The target is a PemK/MazF family toxin from a type II toxin-antitoxin system of Pseudomonadaceae, and the binder is a nanobody.

Target sequence: MPLPFYPPPGQIVVCDFEGMKAPEIVKRRPAIVISPKLRGRKGLCTVVPISTTEPHREMEHHFRLRIEPALPNPYGAQDVWVKCDMVYTVCFERLNLPWGKDGSGKRQFVNQHVSADDLQAIQRCMLAALGFGELARYL

Starting nanobody: QVQLQESGGGLVQAGGSLRLSCAVSGITSNDYPVYWYRQAPGKQRELVAIIDDDGDALYADSAKGRFTISRDNTKNTVYLQMDNLKPEDTAVYYCNALYDLTNYWGQGTQVTVSS

The predicted pose of the binder on its target:
Amino acid sequence: MPLPFYPPPGQIVVCDFEGMKAPEIVKRRPAIVISPKLRGRKGLCTVVPISTTEPHREMEHHFRLRIEPALPNPYGAQDVWVKCDMVYTVCFERLNLPWGKDGSGKRQFVNQHVSADDLQAIQRCMLAALGFGELARYL
Amino acid sequence: QVQLQESGGGLVQAGGSLRLSCAVSGITSNDYPVYWYRQAPGKQRELVAIIDDDGDALYADSAKGRFTISRDNTKNTVYLQMDNLKPEDTAVYYCNALYDLTNYWGQGTQVTVSS
Repeated sequence: MPLPFYPPPGQIVVCDFEGMKAPEIVKRRPAIVISPKLRGRKGLCTVVPISTTEPHREMEHHFRLRIEPALPNPYGAQDVWVKCDMVYTVCFERLNLPWGKDGSGKRQFVNQHVSADDLQAIQRCMLAALGFGELARYL
Repeated sequence: QVQLQESGGGLVQAGGSLRLSCAVSGITSNDYPVYWYRQAPGKQRELVAIIDDDGDALYADSAKGRFTISRDNTKNTVYLQMDNLKPEDTAVYYCNALYDLTNYWGQGTQVTVSS
């Protein structure tokens, strides 16, 4: 089922990248919404994915992020890397909020956002990764 | 400056209904999502419902089919209609708004459902 509401910028979501082709992301991963709602566009938003795999070498297109509090399993790693070069516009059908089960087996959705400072840093990292590094200095 | 004020809580018998209100002041636009949370004694705060600026909503499994979130942008107020209340719905209910990347919280309203 599609995500029933527009996630605001900075929202942490779980995105299902099934059907894409390696070396694109091809599995379910947490992601961060980076775009505002655009008038006249329905059912789409733009995200950057989160990886728990430490890069072999330091890369300027990755942003190190600490997620506090931890997301529910299997996404519980708190020190993660945002792949700011992997900019995806996806339909809401690929998106859900992270969730865990309570003691009675009911789903409890996690409504979590990155900080304003982290969102801005991610956006700067994305601009640099897309070749707009000069513009990243202005916001 | 930005303030959220919940109201409409109280004591109600199982099977009854309550309507909670969240009045938002200090914001002149309506372009922000609003959330209802609840926290029962000894438990973690849990999400109950979300409403975006267009009125599209998400519900927790515990609320789906019994609770309805809505908003009146002319009054800058968000509502949580709670029907068929159960003792396990007893909690302090909080509204939360995410505006300009900042979370604003109300002080909460107590809902007590007797058996």

The toxin's site combines loops (including P4, F5, Y6, P8, K37 and H113), a strand (R107 to N111) and a helix (A116, L119). Nanobody numbering is sequential, and every substitution is in the nanobody. Each variant is built on and compared with the best design so far, the incumbent. All structures and outcomes here are predictions, with no binding measurements behind them.

## Variant 1

Y35 in CDR1 rests against target N111, and L58 in CDR2 against target P4, F5 and F109. What does Y35N+L58Y do?

Prediction: The pair is computed to be strongly unfavorable. No reliable binding pose emerges, so neither the lost ring nor the added one can be singled out.

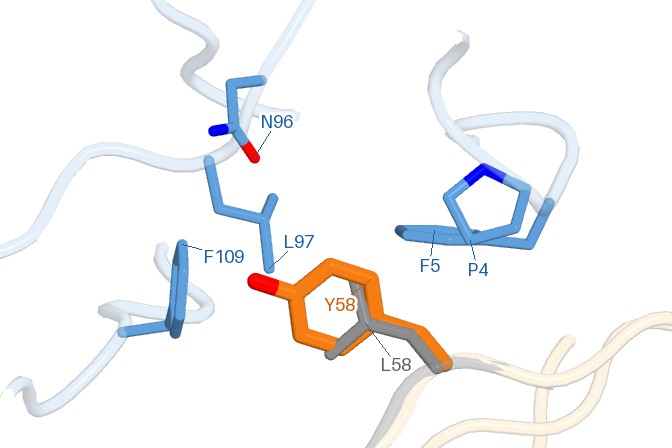
L58Y beside target P4, F5, L97 and F109, with the old side chain gray, the new one orange and target residues blue. Only one of the repeated predictions is pictured each time, with dashes for its possible hydrogen bonds; the discussion ignores those that don't recur across predictions.

## Variant 2

In CDR3, L98 lies against target P8 and H113, while N103 has no steady partner. How does L98N+N103H fare?

Prediction: It is computed to be favorable and becomes the incumbent. N98 only grazes the toxin, but H103 meets target H113 with packing and a hydrogen bond. Y35 also bonds to that histidine, and L58 reaches target L97. These gains plausibly outweigh the lost leucine contacts.

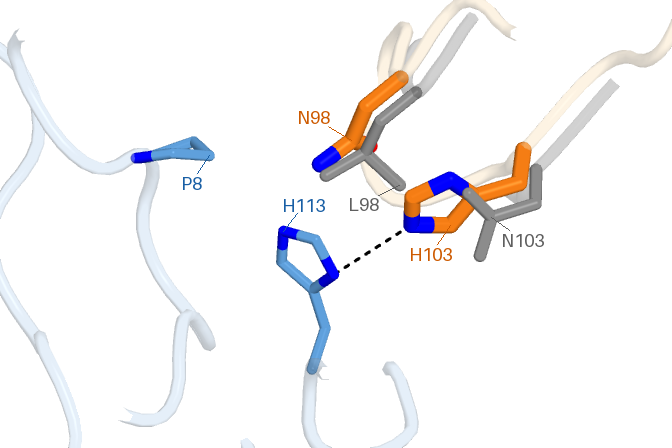
L98N+N103H with target P8 and H113.

## Variant 3

In CDR2, D56 brushes target P4 and F5, and Y59 brushes target F109. What comes of D56G+Y59L?

Prediction: The change is computed to be favorable and is carried forward. Both new residues remain peripheral, but A57 gains a backbone-to-backbone hydrogen bond with target P4, and Y35 settles against target H113. Glycine's flexibility may let the loop fit better, though its effect is not isolated.

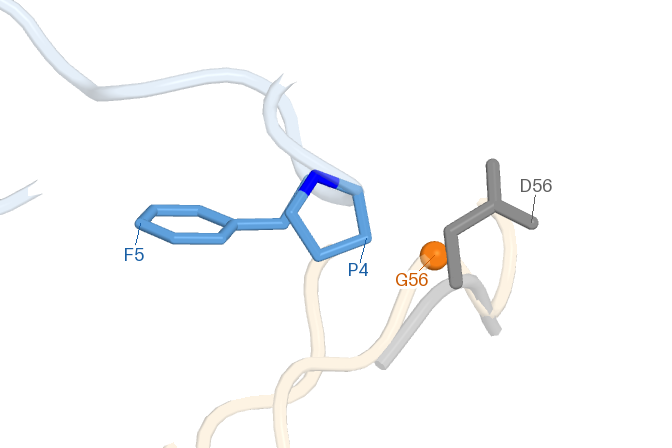
D56G near target P4 and F5.

## Variant 4

Y35 now contacts target N111 and H113, and A57 holds its backbone bond to target P4. What about Y35Q+A57W?

Prediction: This variant is computed to be unfavorable. W57 keeps the backbone bond and L101 picks up target P9, but Q35 only skims N111. The missing tyrosine contacts with H113 are a likely cost.

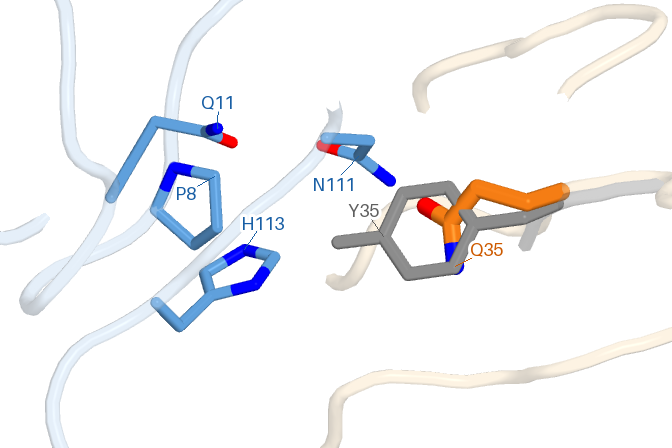
Y35Q among target P8, Q11, N111 and H113.

## Variant 5

L58 sits against target P4, F5 and F109, while N98 grazes target P8 and H113. Does L58F+N98G shift the balance?

Prediction: It is computed to be about neutral, and the incumbent stays. F58 keeps the leucine's partners and adds target L97, suggesting room for a ring. G98 makes no steady contact and P33 slips off target P8, so gains and losses may cancel.

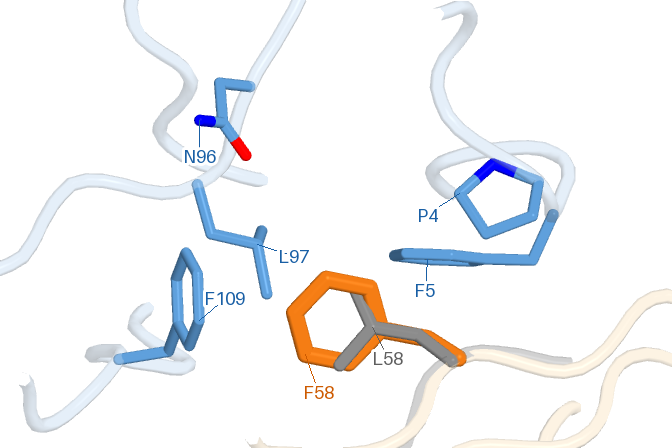
L58F beside target P4, F5, L97 and F109.

## Variant 6

I50 in CDR2 leans on target F5, and L101 in CDR3 on target A116 and L119. What happens with I50S+L101E?

Prediction: The computed effect is strongly unfavorable, with no dependable pose. Both substitutions put polar groups against nonpolar surfaces, and either could be responsible.

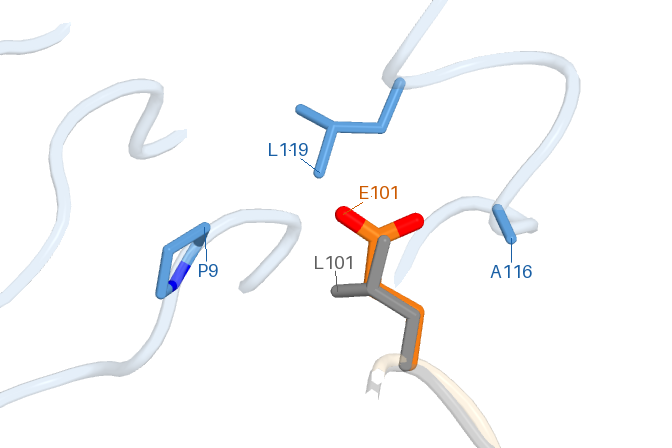
L101E, overlaid on the incumbent's pose, with target P9, A116 and L119.

## Variant 7

N98 lightly touches target P8 and H113, and its CDR3 neighbor D100 has no steady contact. How does N98L+D100R compare?

Prediction: The pair is computed to be favorable and takes over as incumbent. The restored leucine again fits against both target rings, as suits a nonpolar side chain. R100 finds no steady partner, so the contacts leave its contribution unexplained.

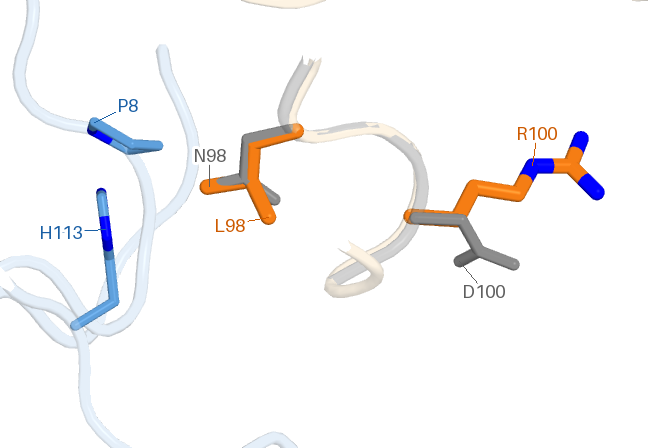
N98L+D100R with target P8 and H113.

## Variant 8

I50 now touches target F5 and N111, and A57 bonds to target P4's backbone. What follows from I50S+A57Y?

Prediction: Together they are computed to be strongly unfavorable. S50 hardly reaches F5, Y57 loses the backbone bond, and both Y35 and H103 lose contacts with target H113. Serine may be too small to support the surrounding interface.

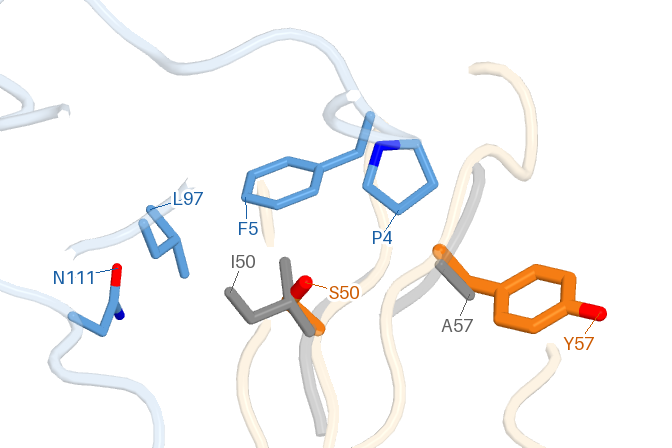
I50S+A57Y with target P4, F5, L97 and N111.

## Variant 9

L59 brushes target F109, and L101 lies on target A116 and L119. Where does L59I+L101R land?

Prediction: It is computed to make little difference, so the incumbent stands. I59 has no steady contact. R101 keeps both helix partners and hydrogen-bonds to target Q123, its long carbon stem probably standing in for leucine.

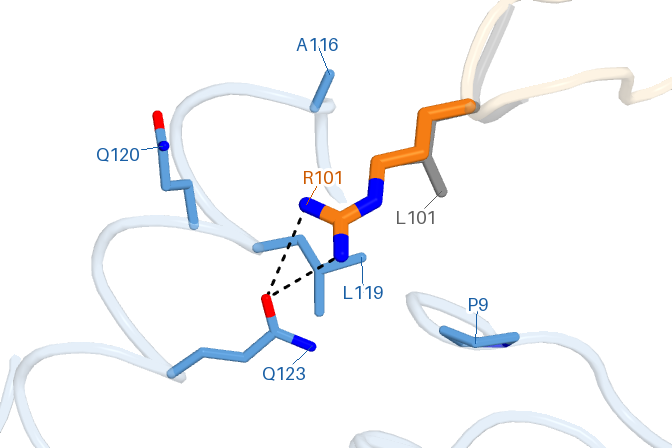
L101R beside target A116, L119 and Q123.

## Variant 10

D52 in CDR2 touches target F5 and hydrogen-bonds to target Y6's backbone, while A57 bonds to target P4. What does D52V+A57L bring?

Prediction: The result is computed to be strongly unfavorable. V52 still touches F5, but its side chain cannot hydrogen-bond, and L57 only grazes P4 and F5. Losing both bonds to this loop is the likely reason.

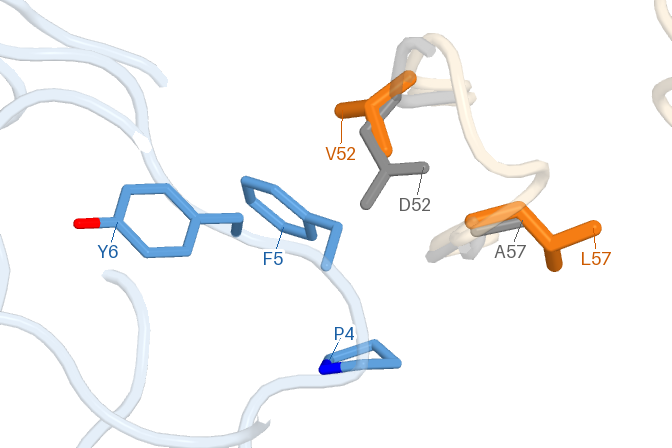
D52V+A57L along target P4, F5 and Y6.

## Variant 11

D54 in CDR2 forms a salt bridge with target K37, and G56 skims target P4 and F5. How does D54F+G56T do?

Prediction: It is computed to be strongly unfavorable. F54 lies against K37, and T56 against P4 and F5, but the salt bridge is gone. D52 also loses target Y6, and Y35 loses target H113. The added packing apparently cannot replace these interactions.

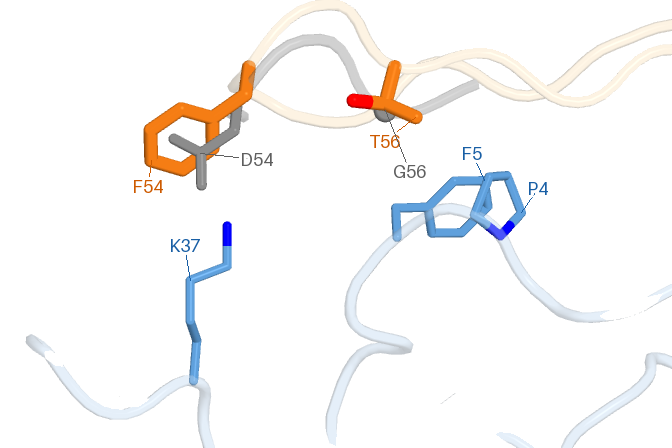
D54F+G56T with target P4, F5 and K37.

## Variant 12

The incumbent's I50 contacts target F5 and N111, and its A57 bonds to target P4. What about I50S+A57L?

Prediction: This combination is computed to be strongly unfavorable and yields no trustworthy pose. Each substitution has already appeared in a poorly faring variant, so the cause remains ambiguous.

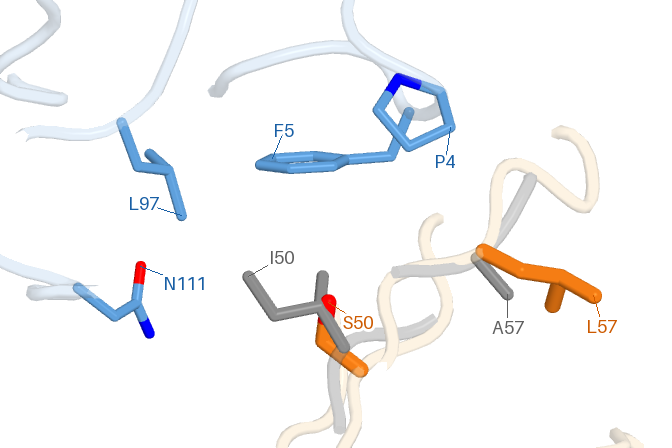
I50S+A57L, overlaid on the incumbent's pose, with target P4, F5, L97 and N111.

## Variant 13

I50 spans target F5 and N111, and L101 spans target A116 and L119. What is the effect of I50V+L101D?

Prediction: The two are computed to be strongly unfavorable. V50 keeps only F5, and D101 only A116. Both may be too short, and aspartate lacks the nonpolar stretch that leucine and arginine offer the helix.

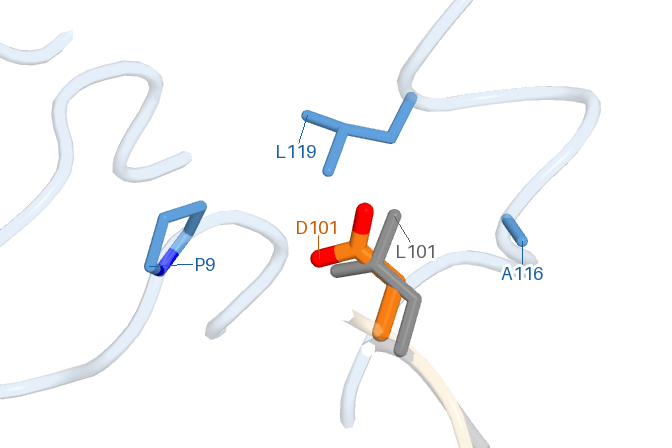
L101D near target P9, A116 and L119.

## Variant 14

Y35 meets target N111 and hydrogen-bonds to target H113, while L58 covers target P4, F5 and F109. How does Y35W+L58T turn out?

Prediction: Computed to be strongly unfavorable, it has no convincing pose. Tryptophan could crowd the tyrosine's space, or threonine could leave the nonpolar patch poorly covered.

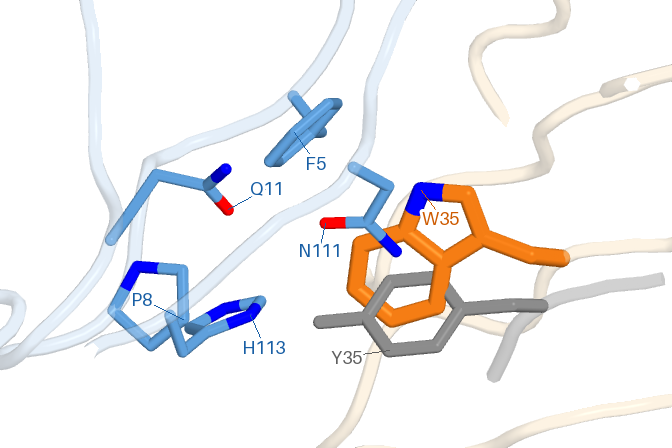
Y35W among target F5, P8, Q11, N111 and H113.

## Variant 15

D52 and A57 hydrogen-bond to the target backbone at Y6 and P4, respectively. What happens with D52L+A57T?

Prediction: The pair is computed to be strongly unfavorable, and the model cannot place it with confidence. Leucine, like valine, cannot supply aspartate's hydrogen bond, which may explain part of the decline.

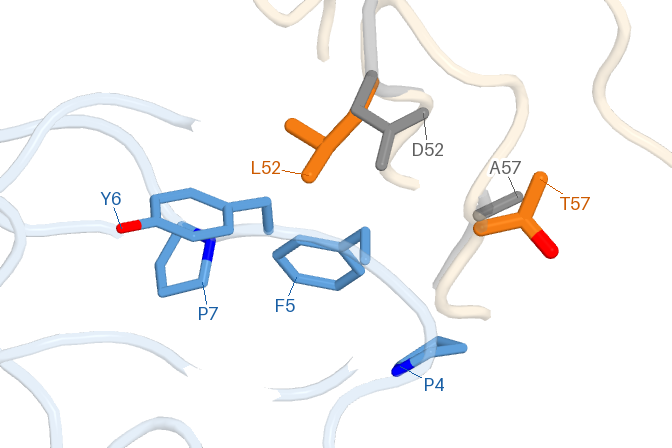
D52L+A57T along target P4 to P7.

## Variant 16

P33 in CDR1 just reaches target P8, and L58 contacts target P4, F5 and F109. What comes of P33W+L58I?

Prediction: It is computed to be strongly unfavorable. Yet W33 rests on P8 and bonds to target Y6's backbone, and I58 keeps the leucine's partners. A hydrogen bond to target Q108 passes from E46 to L47's backbone. These contacts do not explain the drop.

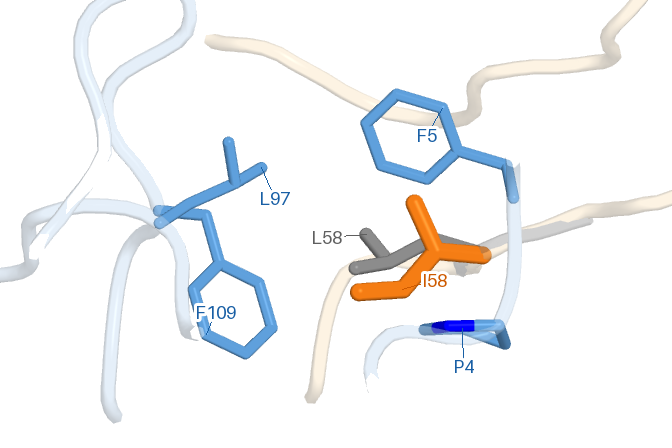
L58I beside target P4, F5, L97 and F109.

## Variant 17

G56 skims target P4 and F5, and H103 lies against target H113. How does G56N+H103N compare?

Prediction: The change is computed to be unfavorable. N56 contacts F5, but A57 loses its bond to P4. N103 has no steady partner, and Y35 packs less well with H113. Undoing features gained in variants 2 and 3 probably accounts for the decline.

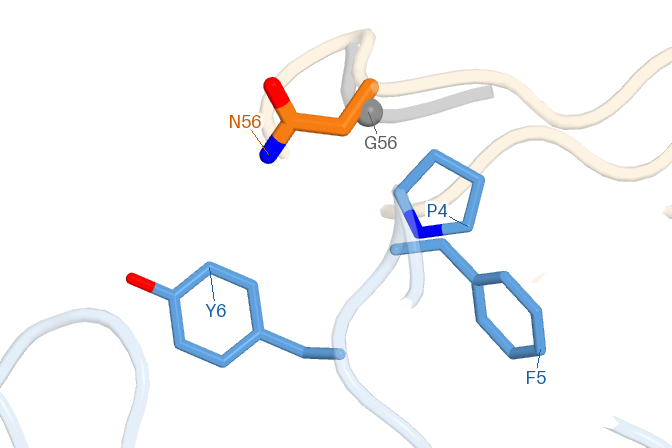
G56N near target P4, F5 and Y6.

## Variant 18

I50 touches target F5 and N111, and D53 in CDR2 forms a salt bridge with target K37. What does I50M+D53G do?

Prediction: This pairing is computed to be strongly unfavorable. M50 keeps only F5, G53 gives up the salt bridge, and Y35 loses packing against target H113. Lost charge pairing and a poorer fit may both contribute.

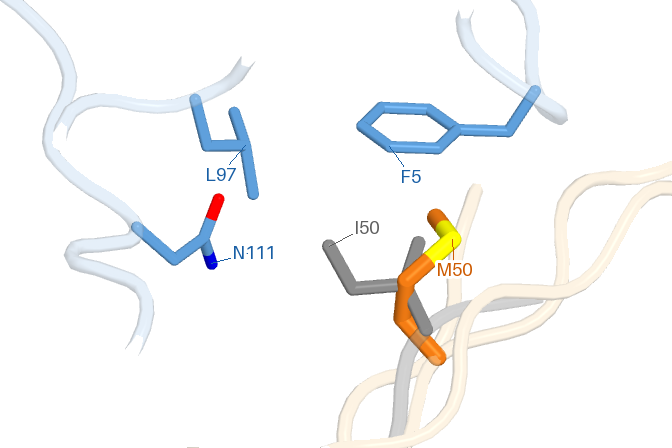
I50M with target F5, L97 and N111.

## What this target wants

The best design is variant 7, computed to be far more favorable than the start, with a confidently modelled interface. It carries D56G+Y59L+D100R+N103H, with position 98 back at leucine.

Final nanobody: QVQLQESGGGLVQAGGSLRLSCAVSGITSNDYPVYWYRQAPGKQRELVAIIDDDGGALLADSAKGRFTISRDNTKNTVYLQMDNLKPEDTAVYYCNALYRLTHYWGQGTQVTVSS

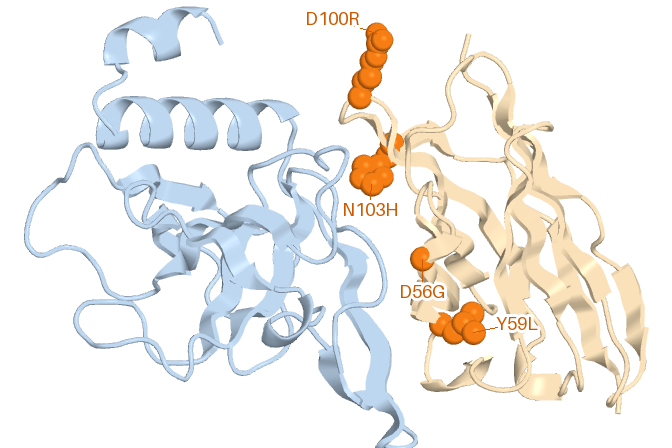
The final complex, with the target pale blue, the binder pale orange and side chains that differ from the start as orange spheres.

Because substitutions came in pairs, preferences at single positions are inferences. In CDR2, the predictions favor isoleucine at 50 and leucine, or perhaps phenylalanine, at 58, both against target F5. They favor aspartate at 52 for target Y6's backbone, and acidic residues at 53 and 54 for target K37. Glycine at 56 and alanine at 57 accompany the backbone bond to target P4.

Around target H113, they favor tyrosine at 35, leucine at 98 and histidine at 103. Position 101 appears to need a nonpolar stretch, from leucine or arginine, against target A116 and L119. The framework adds contacts that no variant tests directly: Y37 and L47 with target N111, E46 with target Q108, and D61 with target R107.

The predictions discourage replacing Y35 or I50, removing the aspartates at 52 to 54, putting an acid at 101, or trading hydrogen bonds and salt bridges for extra bulk.